A minibinder for a cyanovirin-N domain protein

Covering oily side chains on a protein surface is usually favorable, but covering their polar neighbors takes away water that must be replaced with new partners. This site, on a cyanovirin-N domain-containing protein from Aspergillaceae, posed both problems, with tryptophans and aliphatic residues lying among charged groups. All structures and outcomes here were computed, and none was confirmed by experiment.

Target sequence: MSSFAESSRDVRIENRGPETWLVCEAQAEDGSWQPAEINLDDVIGNDDGWFSRDTTGFTQSADDITFEFRGSEPWLEAELPTRDGGSRGRQGINLGLHITNNDGNLEWYVSIEIYHWGH

Starting binder, 63 residues: QRRLLPDTFTDEQRAQIREILKKSLSGRARELLERFGIDPDDFTDEDFNRLSDAEIAALLRAV

The predicted pose of the binder on its target:
């Protein structure tokens, strides 16, 4: 089982107030395409200018939030301020390592193990 | 669906992790590689093989 990106289409982000959502159509096991979304602010935060998975609320401090594929990999990018108000340059996190498509539903994983050791 | 990362890794797991890291280095993971004495833009299998299990786990948590 690999990342959601291999079985999803129309992948984009949507700004919804203080939250950034990942939105797509994810293919279910029966082959149908299901509307799917996941709130990235429930699973990603800003830790001193780095994207921090398994935390929350990165959008409120971020600037220029974008989503793009780098090849086949679905990258979220943003400018994230550090604690002292500085910058580490443009930051990115590969959502393909952390989100899977489970029968047409997007789910967040905290471990690379799921990508390679889960069946 | 959530699974915890292991604290130890087999040789096969380390080879798989090596390939994932090559395509998915976040800024945090790059910083850790530099701390471990590894050039994140040009690291080899030998560089990766000398990392401890703890260092591998830290990289996986940083991606």
């Amino acid at each position: 089982m690999s990342s959601f990106a291999e079985s999803s289409r129309d992948v984009r982000i949507e700004n919804r107030g203080p939250e950034t959502w990942l939105v797509c159509e994810a293919q279910a096991e029966d082959g149908s395409w299901q509307p799917a979304e996941i709130n990235l602010d429930d699973v990603i935060g800003n830790d001193d200018g780095w994207f921090s998975r398994d935390t929350t609320g990165f959008t409120q401090s971020a600037d220029d939030i974008t989503f793009e594929f780098r090849g086949s990999e679905p990258w979220l990018e943003a400018e994230l301020p550090t604690r002292d108000g500085g910058s580490r340059g443009r930051q990115g996190i590969n959502l393909g390592l952390h989100i899977t498509n489970n029968d047409g539903n997007l789910e967040w994983y905290v471990s690379i193990e799921i990508y390679h050791w889960g069946h | 669906q959530r699974r915890l990362l292991p604290d130890t890794f087999t040789d096969e797991q380390r080879a798989q992790i090596r390939e994932i890291l090559k395509k998915s280095l976040s800024g945090r993971a790059r910083e850790l590689l530099e701390r471990f004495g590894i050039d994140p833009d040009d690291f080899t299998d030998e560089d990766f093989n000398r990392l401890s299990d703890a260092e591998i786990a830290a990289l996986l948590r940083a991606v």

Each design was made from the best one so far, the parent, and compared with it.

The first design carried K22F, and its predicted hold on the target was firmer. Neither lysine nor phenylalanine at this position in the binder's first helix made steady contact. The pose shifted, with binder Gln16 leaving target His116 and binder Ser24 no longer resting on target Leu97. These contacts did not explain the gain, which was probably indirect. Phe22 was carried forward.

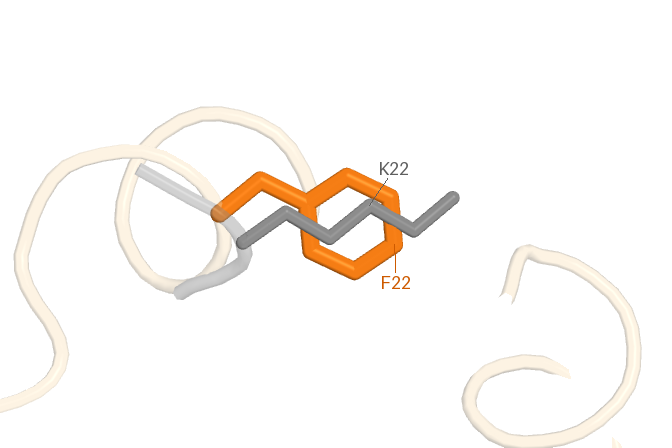
K22F, with no target residue near enough to draw; close-ups show the old side chain in gray, the new in orange and target residues in blue. Here and below, any dashes link polar atoms that lie close in one sampled model; the text follows the consensus of the predictions, so the two can differ.

L5I kept predicted binding steady. Leu5, in the binder's opening loop, had only grazed target Ile112. Isoleucine found no steady partner, while neighboring Leu4 settled against Ile112, perhaps compensating. The parent was retained.

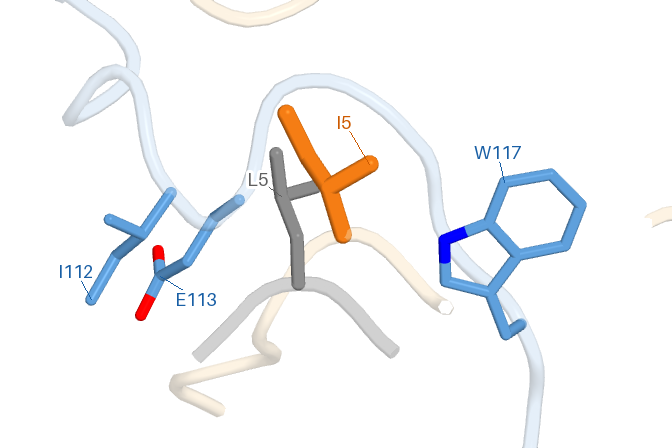
L5I with target Ile112, Glu113 and Trp117.

With L25K, modelled affinity was compromised. Binder Leu25, in the loop after the first helix, had just brushed target Trp75. The lysine design gave no reliable pose, so its contacts could not be read, and it was dropped.

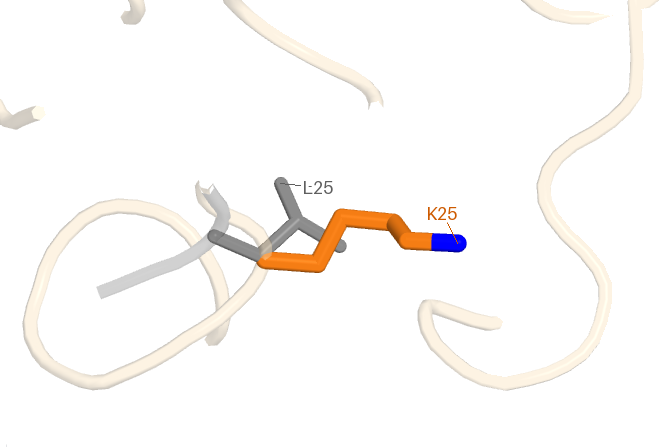
L25K, with no target residue close enough to show.

Q1N came out even with the parent in computed affinity. Neither amide at the binder's N-terminus engaged the target steadily. In a shifted pose, binder Ile20 reached target Trp117, and binder Arg3 formed a salt bridge with target Asp54 but also approached the like-charged Arg53. These effects may have cancelled, and Gln1 stayed.

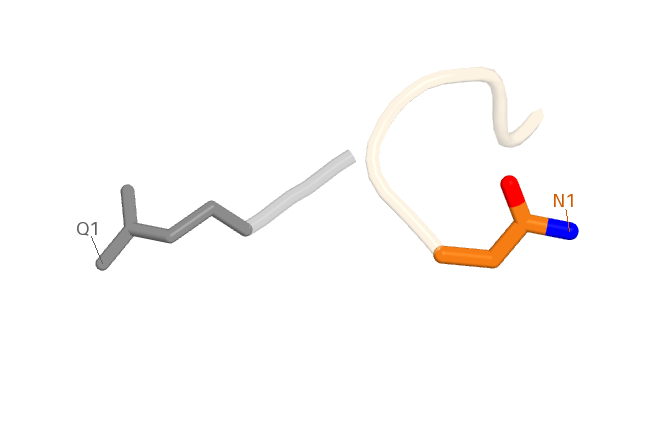
Q1N, with the old binder laid onto the new pose and no target residue near enough to draw.

L25T loosened the predicted hold. Threonine, like lysine, replaced the light touch on target Trp75 and left the pose uncertain. Since both a long charged residue and a short polar one did worse, leucine's hydrophobic bulk may have helped to position this loop. Leu25 remained.

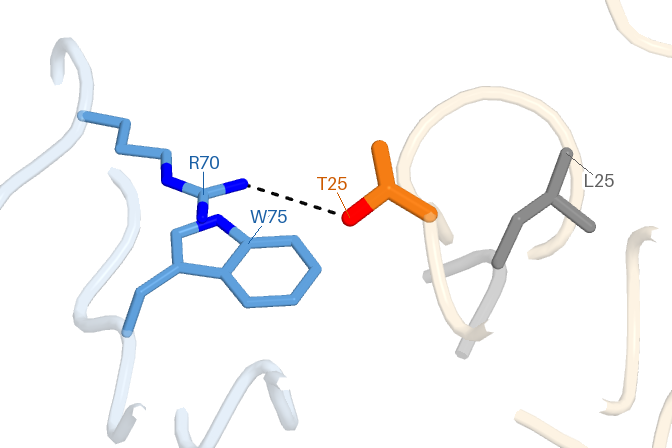
L25T with target Arg70 and Trp75.

S26T raised predicted binding greatly. In the same binder loop, serine had scarcely reached target Gly92, whereas threonine packed against Ile93 on that strand. Binder Leu5 also gained contact with target Glu113. Threonine keeps the hydroxyl and adds a methyl group, which plausibly supplied nonpolar surface and restricted the loop's motion. This design became the parent.

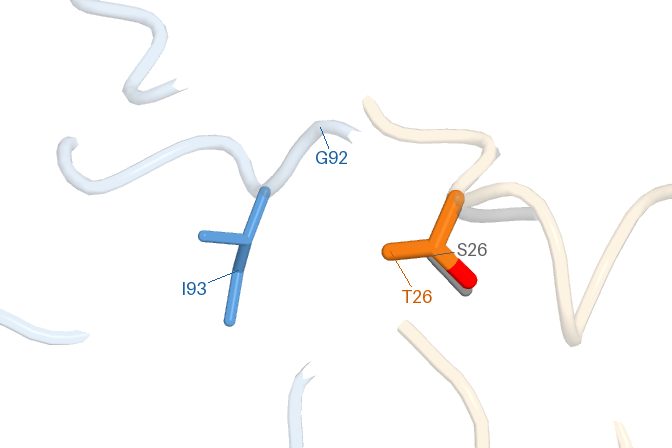
S26T with target Gly92 and Ile93.

L4H and Q13A together left modelled affinity unaltered. Histidine at binder position 4 gave up leucine's faint contact with target Glu113. In the first helix, alanine still lay against target Trp117 as glutamine had, suggesting that this contact did not need the amide. Neither substitution was kept.

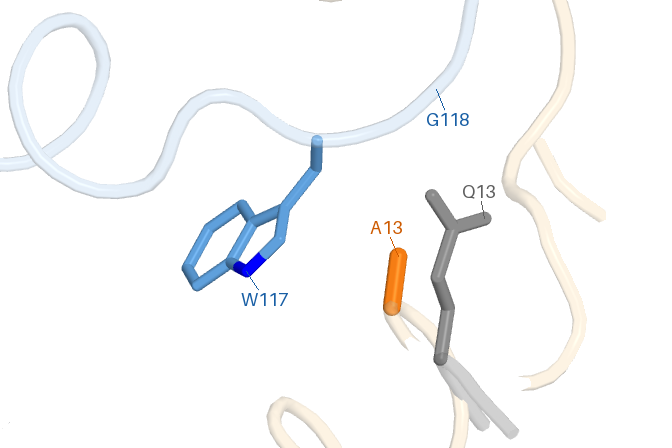
Q13A with target Trp117 and Gly118.

The design combining E31D and E55Q came out ahead in computed affinity. In the binder's second helix, the shorter aspartate preserved glutamate's packing on target Trp50. Position 55, in the fourth helix, lost a negative charge but had no steady contact before or after. Elsewhere, binder Leu5 moved from target Glu113 to Tyr115, and the backbone of binder Leu60 gained a hydrogen bond to that tyrosine. The benefit could not be assigned to either substitution, and both were carried forward.

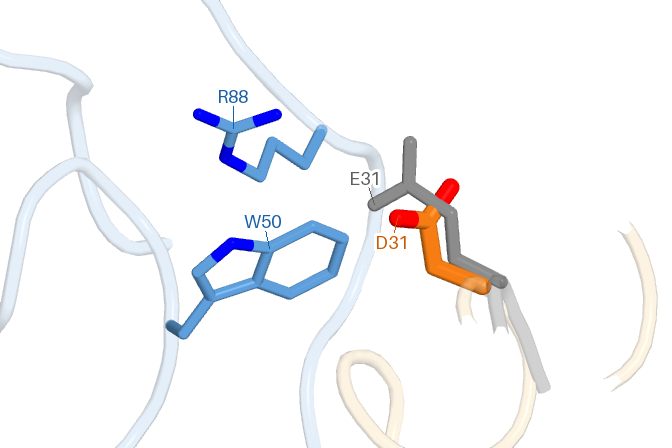
E31D with target Trp50 and Arg88.

With L60F, the predicted hold was much looser. Leu60, in the binder's fourth helix, had packed against target Ile114 while its backbone hydrogen-bonded to Arg53 and Tyr115. Phenylalanine kept the bond to Arg53 but lay against Tyr115, losing both the bond to it and the Ile114 contact. A rigid ring apparently could not sit where the branched aliphatic chain had, and leucine stayed.

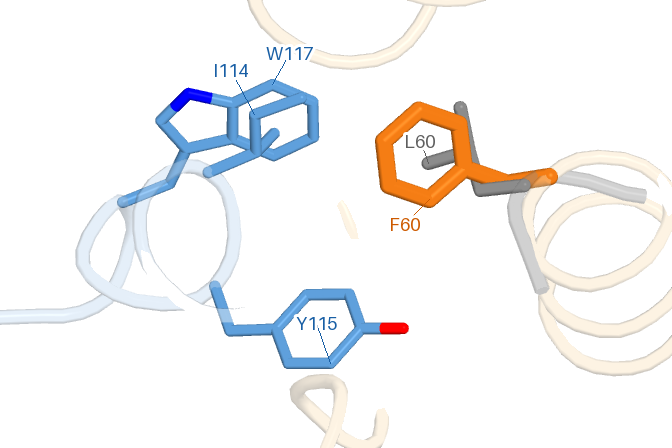
L60F with target Ile114, Tyr115 and Trp117.

I20V with L60N lowered predicted binding sharply. Ile20, in the binder's first helix, had spanned target Leu97 and Ile114, but the shorter valine reached only Leu97. Asn60 retained just the backbone bond to target Arg53. The pose shifted, and binder Leu5 left target Tyr115. Both substitutions removed nonpolar contact from Ile114, a likely cause, though their shares could not be separated. The pair was discarded.

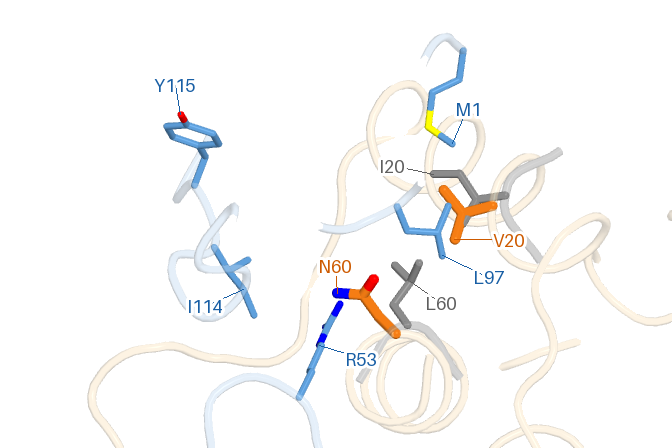
L60N and I20V with target Arg53, Leu97, Ile114 and Tyr115.

Modelled affinity was essentially unchanged by L4E. Binder Leu4 had skimmed target Ile112, Tyr115 and His116, while glutamate made no lasting contact. Binder Leu5 and Leu60 lost their links to Tyr115, but Leu60 picked up target Trp117 and binder Arg2 met target Val110. The Tyr115 contacts thus seemed replaceable. The parent stood.

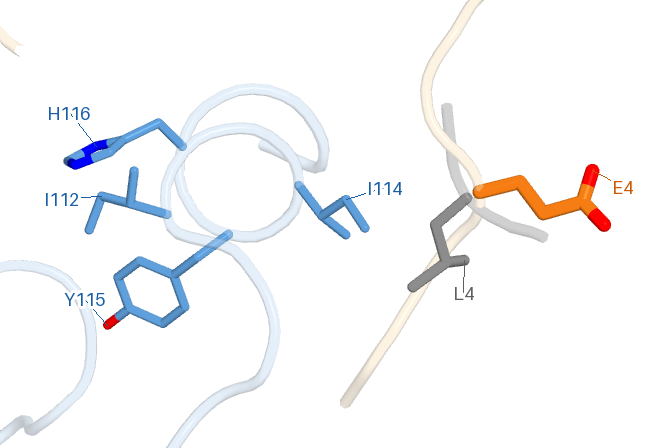
L4E with target Ile112, Ile114, Tyr115 and His116.

R3Y together with S24Y came out far behind in computed affinity. Binder Arg3 had no steady partner, whereas Tyr3 packed on target Val110 and Ile112 and hydrogen-bonded to the latter's backbone. Tyr24, in the loop after the binder's first helix, spread over target Asn94, Gly96 and Leu97 but lost serine's hydrogen bond to Asn94. That bond may have been worth more than the added surface, although either tyrosine could have been responsible. Both were dropped.

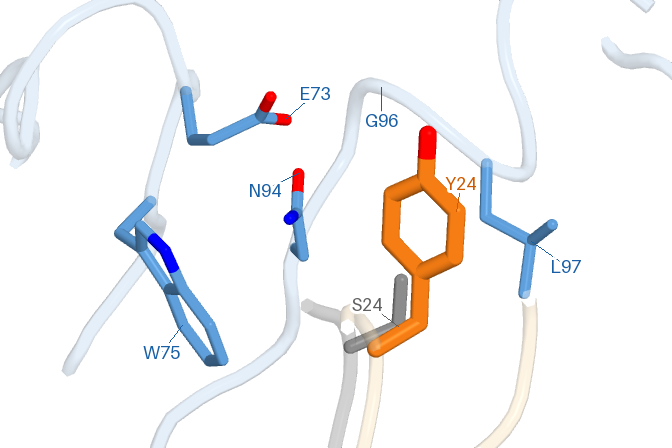
S24Y with target Glu73, Trp75, Asn94, Gly96 and Leu97.

Pairing L4E with V63L made the predicted hold neither firmer nor looser. Glu4 again lost leucine's glancing contacts. At the binder's C-terminus, Leu63 kept valine's packing on target Leu97 and its backbone bond to His98, but not the one to Arg53. Either aliphatic residue appeared adequate there, and the parent was unchanged.

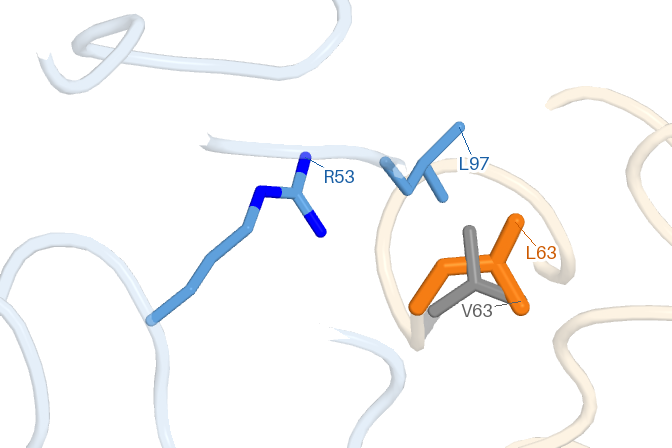
V63L with target Arg53 and Leu97.

The reversion T26S cut predicted binding steeply. Without the methyl group, this binder residue lost its packing on target Ile93 and only brushed Trp75 and Gly92. Binder Leu5 and Leu60 also let go of target Tyr115. This mirrored the earlier gain and supported a real role for the methyl in the model, so Thr26 was retained.

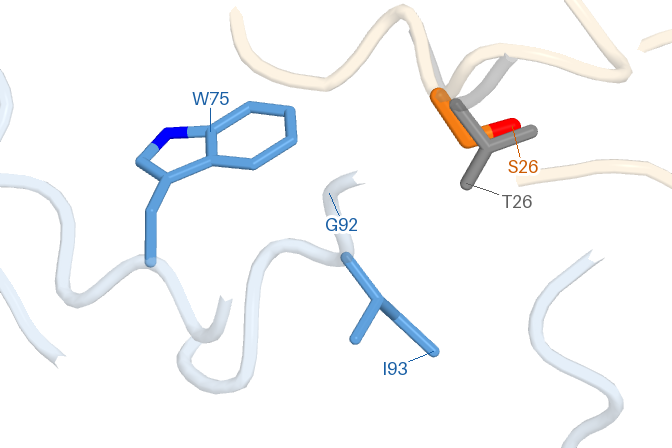
T26S with target Trp75, Gly92 and Ile93.

S24Q severely compromised modelled affinity. Binder Ser24 had nestled against target Asn94 and hydrogen-bonded to it. The longer glutamine instead bonded to target Arg70 and packed against it and Trp75. The backbone bonds from binder Lys23 to target Asn94 and from binder Leu60 to target Tyr115 disappeared too. Glutamine and tyrosine can both form hydrogen bonds, yet neither made serine's, suggesting that short reach mattered. Ser24 stayed.

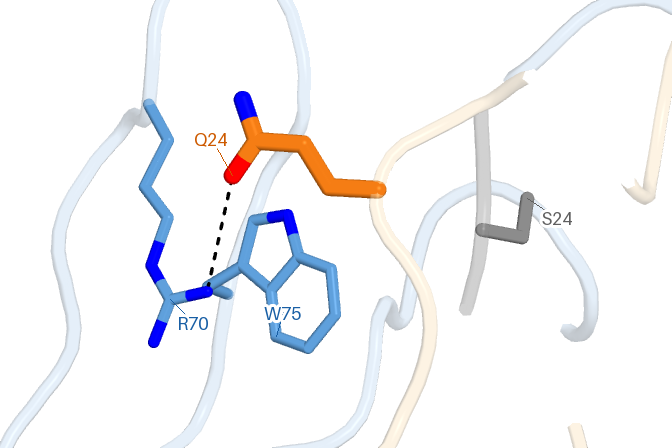
S24Q with target Arg70 and Trp75, the old binder laid onto the new pose.

L5I, made on the current parent, came out level in computed affinity. Binder Leu5 now lay against target Tyr115, while isoleucine merely grazed Arg53 and Ser111. That packing evidently contributed little on its own, and the substitution was not adopted.

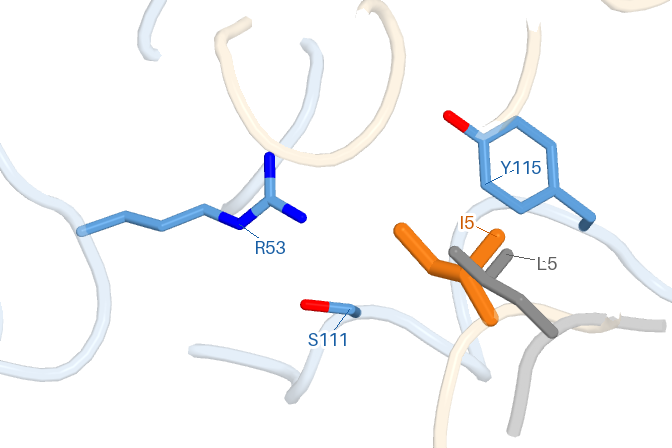
L5I with target Arg53, Ser111 and Tyr115.

With Q16V, the predicted hold stayed about the same. Gln16, in the binder's first helix, had hardly reached target Trp117. Valine packed against the ring, as did binder Ile20, but binder Gln13 withdrew. The helix seemed to have traded one way of covering the tryptophan for another, and the parent was kept.

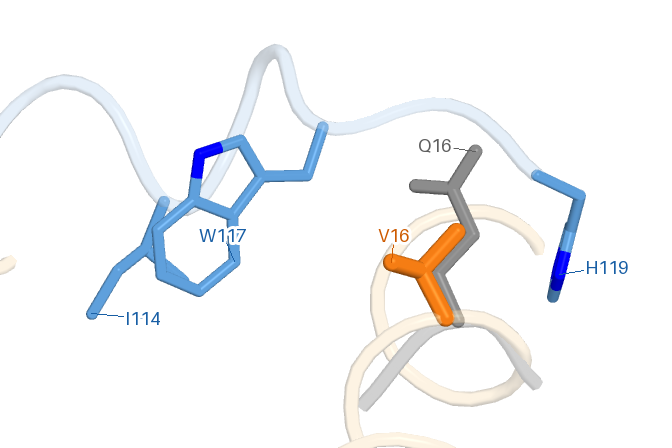
Q16V with target Ile114, Trp117 and His119.

The best design overall carried K22F, S26T, E31D and E55Q. It had a confidently modelled interface and was predicted to bind far better than the starting binder.

Final sequence: QRRLLPDTFTDEQRAQIREILFKSLTGRARDLLERFGIDPDDFTDEDFNRLSDAQIAALLRAV

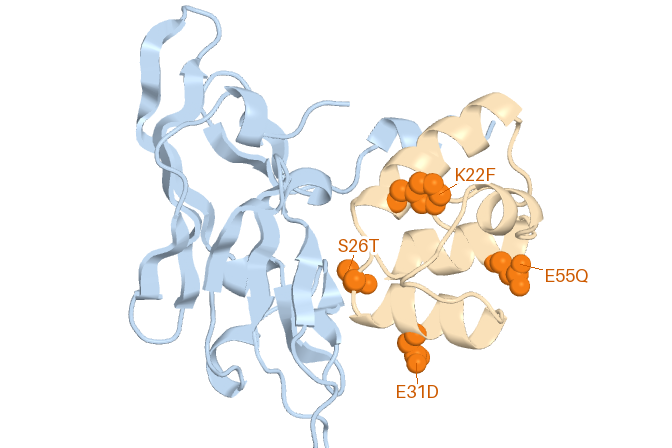
The final complex, with the target in pale blue, the binder in pale orange and side chains that differ from the start as orange spheres.

For this target, the predictions favored closely fitted side chains over greater bulk. They preferred a small hydroxyl at binder position 24 for target Asn94, threonine at 26 against target Ile93, and leucine between them. Binder Leu60 and Ile20 supplied aliphatic cover for target Ile114, while Ile20 and Val63 covered target Leu97. The backbone at binder positions 60 and 63 bonded to target Arg53, Tyr115 and His98.

Around these, binder Phe9, Gln13 and Ile17 lay against target Trp117, and binder Arg28 and Asp31 against target Trp50. Salt bridges joined binder Lys23 to target Glu73 and binder Arg28 to target Asp47, though neither was tested directly. The models also favored Phe22 and the Asp31 and Gln55 pair, for less clear reasons, and tolerated the substitutions tried at binder positions 1, 4, 5, 13, 16 and 63. They argued against longer side chains at 24, polar or charged ones at 25, serine at 26, an aromatic ring at 60, and stripping nonpolar cover from target Ile114.